The target is large ribosomal subunit protein eL30 from Archaea.

Target sequence: MDVNRALRTVVLTGKAHIGIEQAKKAAKSGKAKMFVVAKNIKKEELETLKKLTKVPIYNYEGNNIQLGAACGKPFAISTLTIIEPGESNIMSLVS

Starting binder sequence: SLDYYFEIALEIMQAYLPELSSEGIAELMRLFRKAAITRDEEDLEEFRRVLRKRSDKRVVRSEFEVEDIDDVVERLDDQIVAIRDYLS

A model of the two together, with the target as the first chain:
Amino acid sequence: MDVNRALRTVVLTGKAHIGIEQAKKAAKSGKAKMFVVAKNIKKEELETLKKLTKVPIYNYEGNNIQLGAACGKPFAISTLTIIEPGESNIMSLVS
Amino acid sequence: SLDYYFEIALEIMQAYLPELSSEGIAELMRLFRKAAITRDEEDLEEFRRVLRKRSDKRVVRSEFEVEDIDDVVERLDDQIVAIRDYLS
């Protein structure tokens, strides 16, 4: 699977939230279907997210700049929350 | 490039702190650069403190997907992490 292509497809055809603060909100509301975290996510942030939810977390192979670029954004992304996968097969990463 | 990462940080500040004077933005950029370059936790905490002190609670701008000051702090913290990684 081309993970970068799947991430771009989620952003274009699905529904996702950017950032740990949005991830915490989605974890608490039960809306999240999965999370994607950058290789250099702060340890404290990852542990906080794991404590809030049982929703699967995929560890992206790249850093937060690379994850941002995969999502088509000019800024760093440490955490992406997937609400609706759209036309992507991103959910197969955690099935 | 490194300049690009600093330009992105400036754009984030200008979007969420539009009521700051140019001197206020320059102060935040100076603290941001220092935190990113020195890798010193005290410098990062000083940046965060001044950022929160000078913020107003802006509504989300879609291009950066920010709802409140906590999102702004996170976005800029993440940019510092990216710059530190780039320099390492």

The structures and binding outcomes described here are all computational predictions, not measurements.

Trial 1 makes the replacement E67R in a binder loop, and predicted affinity for the target is reduced. Glu67 forms a salt bridge with target Lys25, whereas the arginine variant cannot be placed on the target with confidence. Reversing the charge probably turns an attraction to the lysine into a repulsion. The starting design remains the parent sequence.

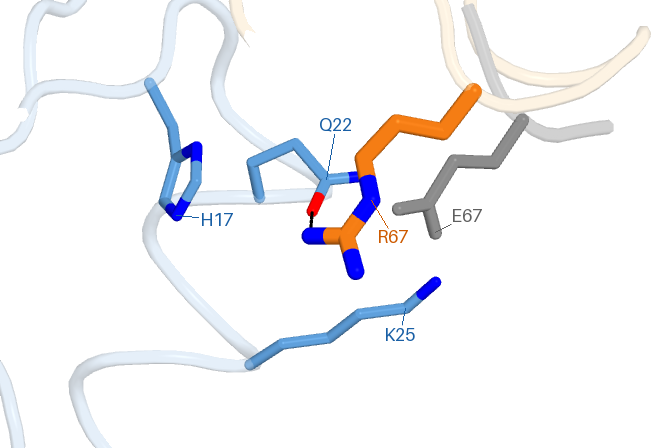
E67R near target His17, Gln22 and Lys25, with the old side chain in gray, the new one in orange and target residues in blue. Dashes in these pictures mark polar contacts in a single prediction; a bond that most other predictions lack is treated as absent in the text.

In trial 2, the Q79R change in binder helix 4 is predicted to hurt binding severely. Gln79 only grazes target Phe75 and Ala76, and the variant has no reliable bound structure. That light contact does not explain so large a loss, although a long, charged side chain may fit poorly beside these nonpolar residues. Gln79 stays.

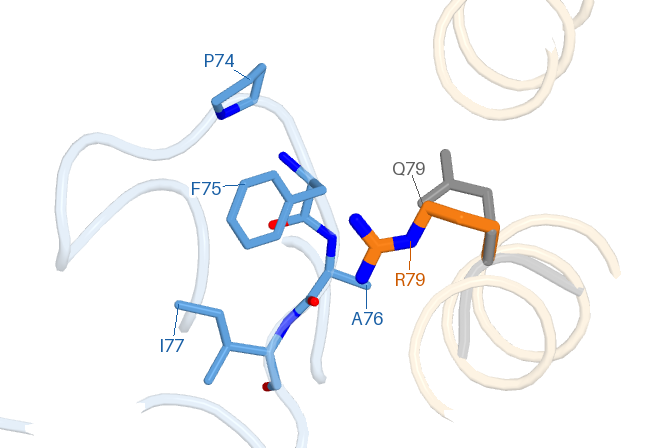
Q79R, with the variant overlaid on the earlier pose, beside target Pro74, Phe75, Ala76 and Ile77.

Trial 3 evaluates F64Y and E65D together in the binder loop, and the computed call is favorable. Tyr64 keeps the contact that phenylalanine makes with target Phe75 and adds one with Lys73. Glu65 merely rests against target Ile18, while the shorter Asp65 hydrogen-bonds to the Ile18 backbone and to His17, and lies against His17 and Gln22. Elsewhere, binder Gln79 gains a hydrogen bond to the backbone of target Ala76, and binder Val81 meets target Lys42. Better polar pairing along the target strand may contribute, but neither replacement is tested alone. Both enter the parent sequence.

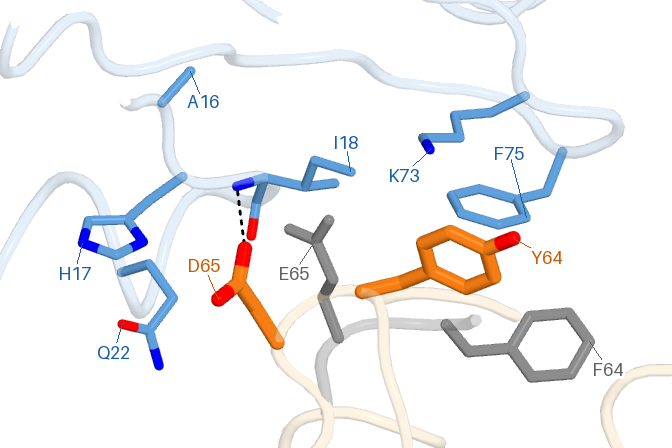
F64Y and E65D with target Ala16, His17, Ile18, Gln22, Lys73 and Phe75.

Trial 4 concerns A82K and D85N in helix 4: predicted binding worsens sharply. In the parent sequence, Ala82 sits against target Ile65 and Asp85 hydrogen-bonds to target Asn63. No dependable pose emerges for the variant. Lysine may be too large for the space by Ile65, or the aspartate's charge may matter, and the pair is discarded.

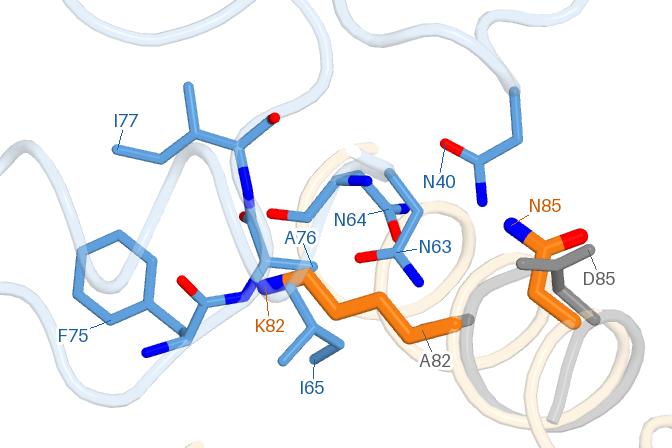
A82K and D85N, with the variant overlaid on the earlier pose, near target Asn40, Asn63, Asn64 and Ile65.

Trial 5 combines D65E and E67R in the loop, and modelled binding moves downward relative to the parent sequence. Glu65 trades the aspartate's hydrogen bonds to target His17 and Ile18 for a salt bridge with Lys73. Arg67 gives up the salt bridge with target Lys25 and only brushes Gln22. Binder Asp71 gains a hydrogen bond to Gln22, but binder Tyr64 and Val81 lose their contacts with target Lys73 and Lys42. The result agrees with trial 1, though either replacement could contribute here, and neither is kept.

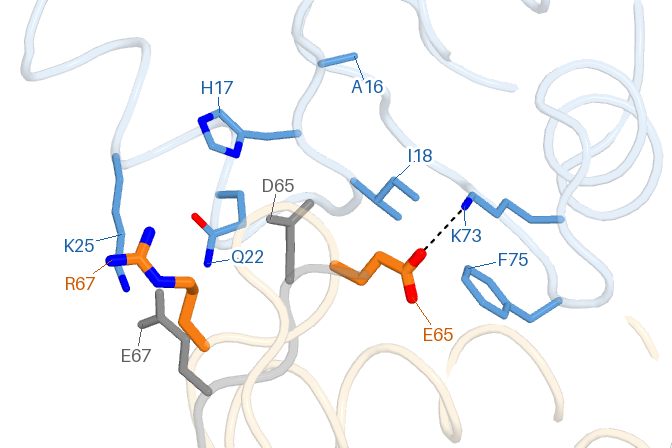
D65E and E67R with target His17, Ile18, Gln22, Lys25 and Lys73.

Trial 6 introduces Y64M and E67Q in the same loop, and the variant's predicted affinity is about the same as that of the parent sequence. Flexible Met64 leaves target Phe75, stays by Lys73, reaches Val11, Ala16 and Ile18, and forms a backbone-to-backbone hydrogen bond with Ile18. Gln67 exchanges the Lys25 salt bridge for a hydrogen bond to target Gln22. Binder Glu63 now engages target Lys15 and His17, while binder Asp65 shifts from His17 and Ile18 to a salt bridge with Lys73. Gains and losses appear to balance, suggesting that the loop can meet the target in more than one way. The parent sequence is unchanged.

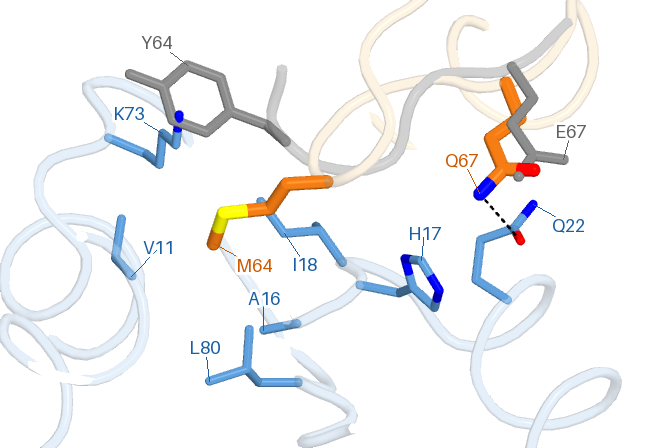
Y64M and E67Q, with the earlier binder overlaid on the new pose, near target Val11, Ala16, Ile18, Gln22 and Lys73.

In trial 7, predicted affinity after D71R in helix 4 is greatly reduced. Asp71 makes only marginal contact with target Glu21 in the parent sequence. Arginine might be expected to pair with that glutamate, yet the bound position of the variant is uncertain. The old contact does not account for the loss, and Asp71 is retained.

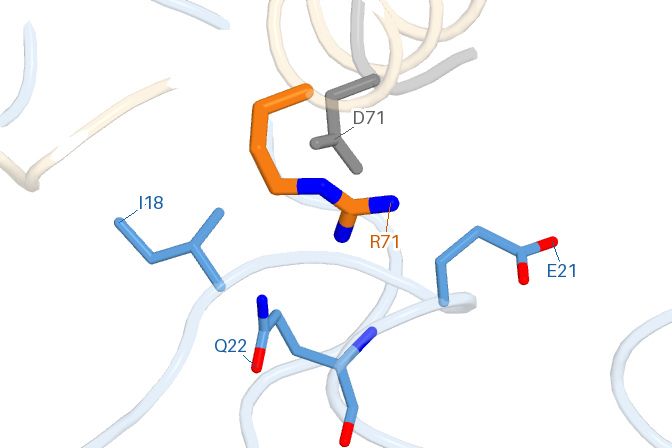
D71R beside target Ile18, Glu21 and Gln22.

In trial 8, the E74S change in helix 4 is predicted to help binding substantially. Glu74 lies against target Gly19 and Ile20 and hydrogen-bonds to the backbone of Ile20 and Glu21, but it also holds its negative charge close to that of Glu21. The small, neutral Ser74 hardly reaches either Ile20 or Glu21, and binder Asp71 gains a hydrogen bond to target Gln22. Relief of charge repulsion, and perhaps of crowding, seems to outweigh the lost hydrogen bonds. Ser74 joins the parent sequence.

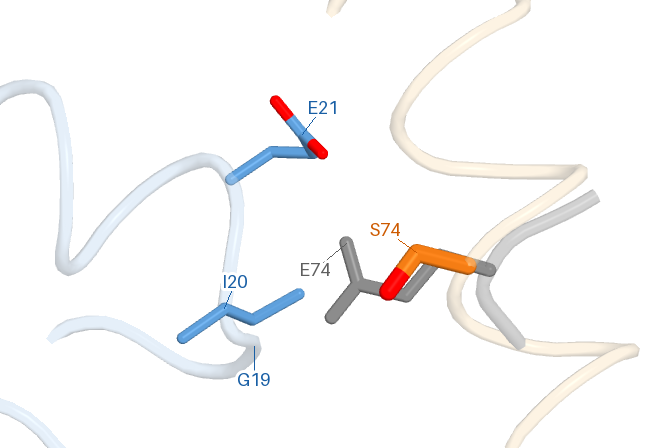
E74S with target Gly19, Ile20 and Glu21.

Trial 9 evaluates D78E in helix 4, and the computed call is unfavorable. Both residues hydrogen-bond to target Ser78, make a backbone hydrogen bond with Asn64 and lie near the like charge of Glu45. The longer glutamate adds a hydrogen bond to Asn64 and leans on Ser78 instead of Ala76, while binder Val81 loses contact with target Lys42. The extra methylene may disturb a close fit without relieving the repulsion. Asp78 stays.

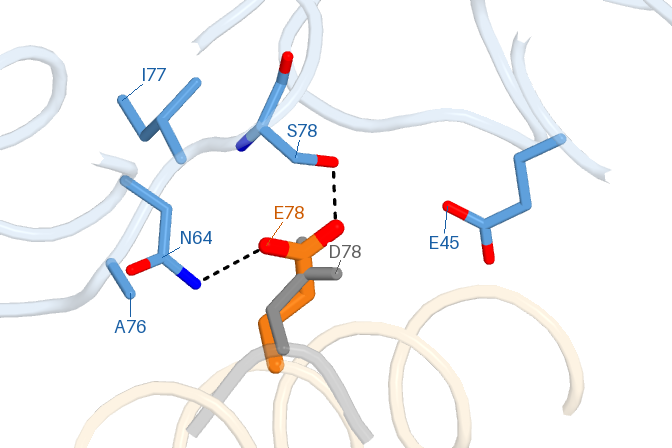
D78E with target Glu45, Asn64, Ala76, Ile77 and Ser78.

Trial 10 concerns Q79F in helix 4: predicted binding worsens greatly. Gln79 hydrogen-bonds to the backbone of target Ala76, a bond that the phenyl ring cannot make, and Phe79 settles against target Ile65 instead. Together with trial 2, this suggests that the site suits a neutral, polar side chain of moderate size. The replacement is dropped.

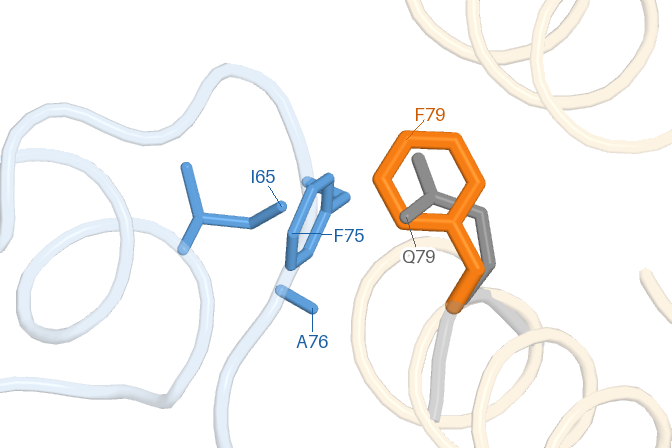
Q79F with target Ile65, Phe75 and Ala76.

Trial 11 pairs A82R with D85Q in helix 4, and modelled binding moves steeply downward. In the parent sequence, Ala82 contacts target Ile65, and Asp85 now rests against target Asn40 and hydrogen-bonds to it. The variant yields no trustworthy complex. As in trial 4, a long cation at 82 accompanies loss of the acid at 85, so the two possible causes cannot be separated. Neither replacement is adopted.

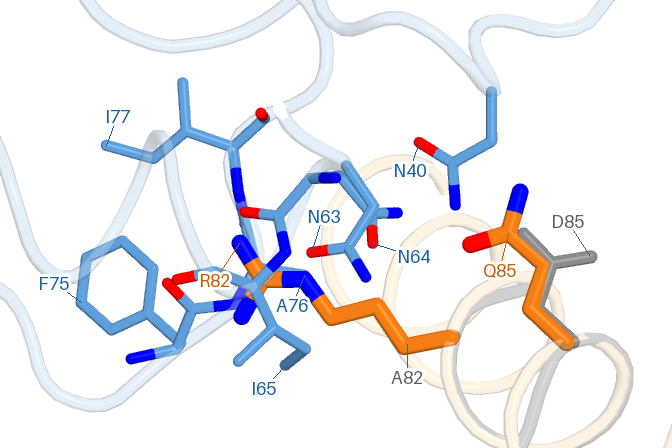
A82R and D85Q, with the variant overlaid on the earlier pose, near target Asn40, Asn63, Asn64 and Ile65.

Trial 12 makes D71T in helix 4, and the variant's predicted affinity is far lower than that of the parent sequence. Asp71 hydrogen-bonds to target Gln22, whereas the threonine variant's placement is unresolved. Threonine is uncharged and branched near the backbone, so it may reproduce the carboxylate's interaction poorly and suit the helix less well. It is not carried forward.

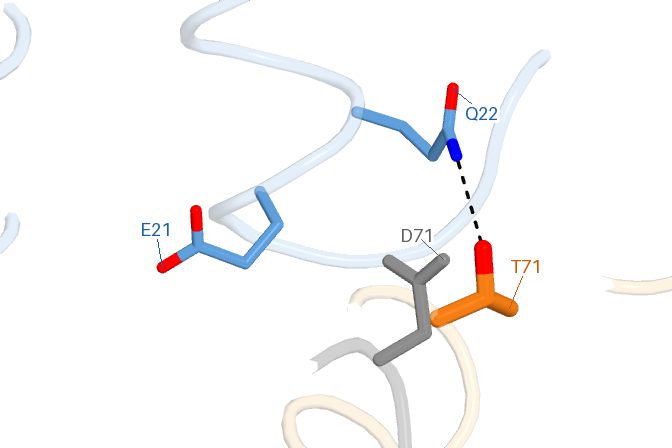
D71T beside target Glu21 and Gln22.

In trial 13, predicted affinity after D71Y at the same position is greatly reduced. An aromatic ring replaces the aspartate that bonds to target Gln22, and no convincing binding geometry is found. Since arginine, threonine and tyrosine all fare badly, bulk alone is an unlikely explanation, and the short, acidic side chain itself seems to matter. Asp71 remains.

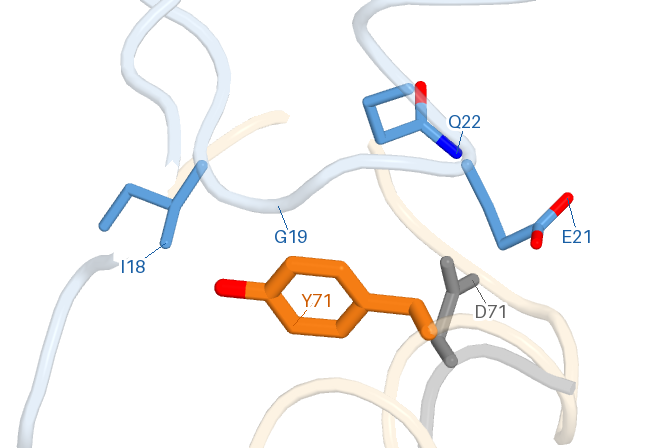
D71Y beside target Ile18, Gly19, Glu21 and Gln22.

In trial 14, the I8L change in binder helix 1 is predicted to hurt binding. Both isomers contact target Pro74 and Phe75. With leucine, however, binder Arg75 leaves target Phe75 and hydrogen-bonds to the Ile18 backbone, and binder Gln79 comes against target Ala76. The different branching may unsettle the packing around Phe75. The parent sequence keeps Ile8.

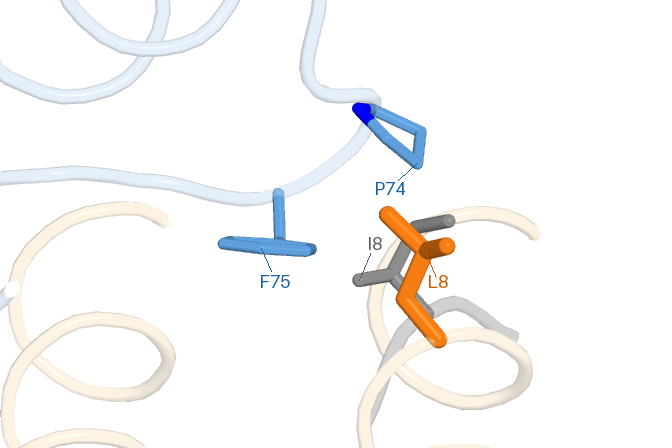
I8L against target Pro74 and Phe75.

Trial 15 evaluates I8V at the same site, and the computed call is favorable. Ile8 touches both target Pro74 and Phe75, while Val8 touches only Phe75 in this structure, so the contacts do not explain the gain. Valine keeps the β-branch that leucine lacks and is smaller than either isomer, which may allow an easier fit. Val8 enters the parent sequence.

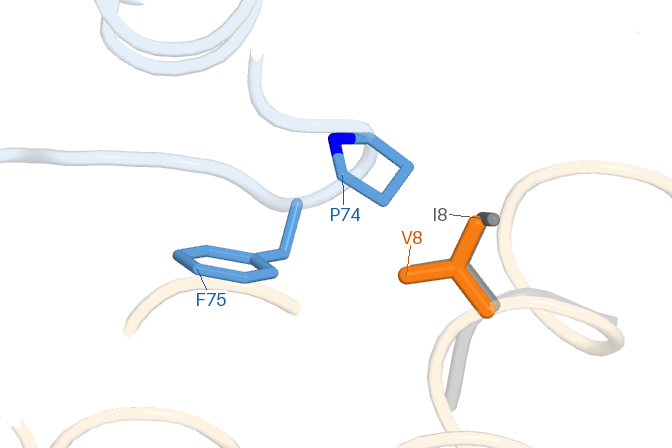
I8V against target Pro74 and Phe75.

Trial 16 concerns V81L and A82G in helix 4: predicted binding improves. Val81 contacts target Lys42, whereas the longer Leu81 lies against Asn40. Ala82 rests on target Ile65, but Gly82 only skims Asn40, Asn64 and Ile65. Binder Asp85 switches its hydrogen bond from target Asn40 to Asn63, and binder Gln79 loses a contact with target Phe75. Removing the methyl group may let the helix settle differently, though the gain belongs to the pair. Both replacements are kept.

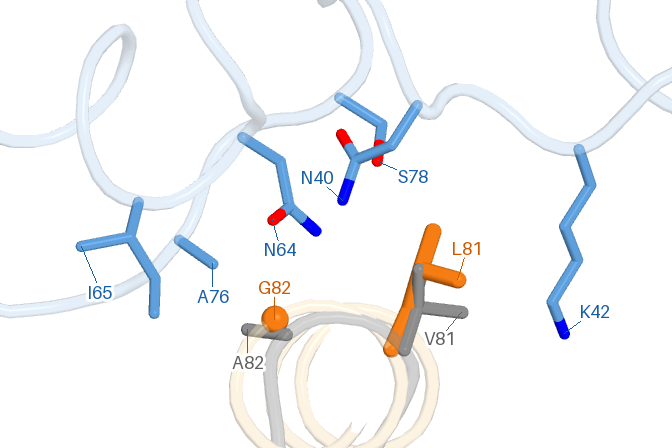
V81L and A82G with target Asn40, Lys42, Asn64 and Ile65.

The best design overall carries I8V, F64Y, E65D, E74S, V81L and A82G. It is predicted to bind far better than the starting design, and its interface is modelled with confidence.

Final binder sequence: SLDYYFEVALEIMQAYLPELSSEGIAELMRLFRKAAITRDEEDLEEFRRVLRKRSDKRVVRSEYDVEDIDDVVSRLDDQILGIRDYLS

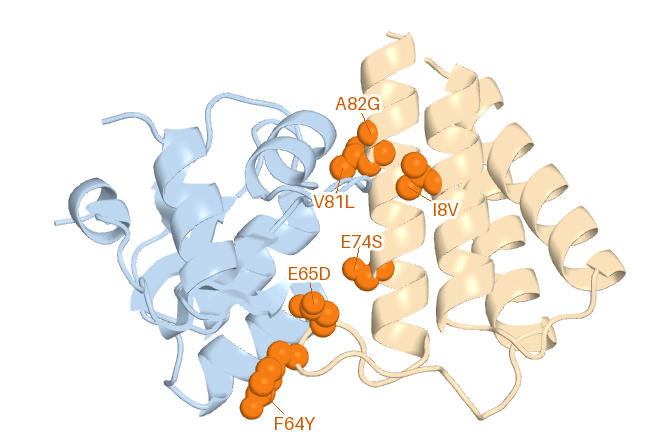
The final complex, with the target in pale blue, the binder in pale orange and side chains that differ from the start as orange spheres.

The predictions favor a binder whose helix 4 meets this target largely through compact polar side chains. The preferred residues are aspartate at 71 for target Gln22, aspartate at 78 for Ser78 and Asn64, and glutamine at 79 for the Ala76 backbone. Position 74 is best served by small, neutral serine beside target Glu21. Leucine at 81 and glycine at 82 are favored as a pair, with Asp85 retained to reach target Asn63. Binder Asp77, never varied, forms a salt bridge with target Lys42.

The nonpolar patch at target Pro74 and Phe75 favors valine at binder position 8, which touches both in the final structure. Binder Arg75 also rests on Phe75, and binder Tyr5 covers target Ile65. The binder loop is more adaptable, but the favored arrangement ends with Tyr64 by target Lys15 and His17, Asp65 bonded to the Ile18 backbone, and Glu67 paired with Lys25.

The predictions disfavor arginine at binder position 67, a glutamate at 74 or 78, leucine at 8, and arginine or phenylalanine at 79. They also argue against every tested replacement of Asp71, and against a long cation at 82 combined with a neutral amide at 85.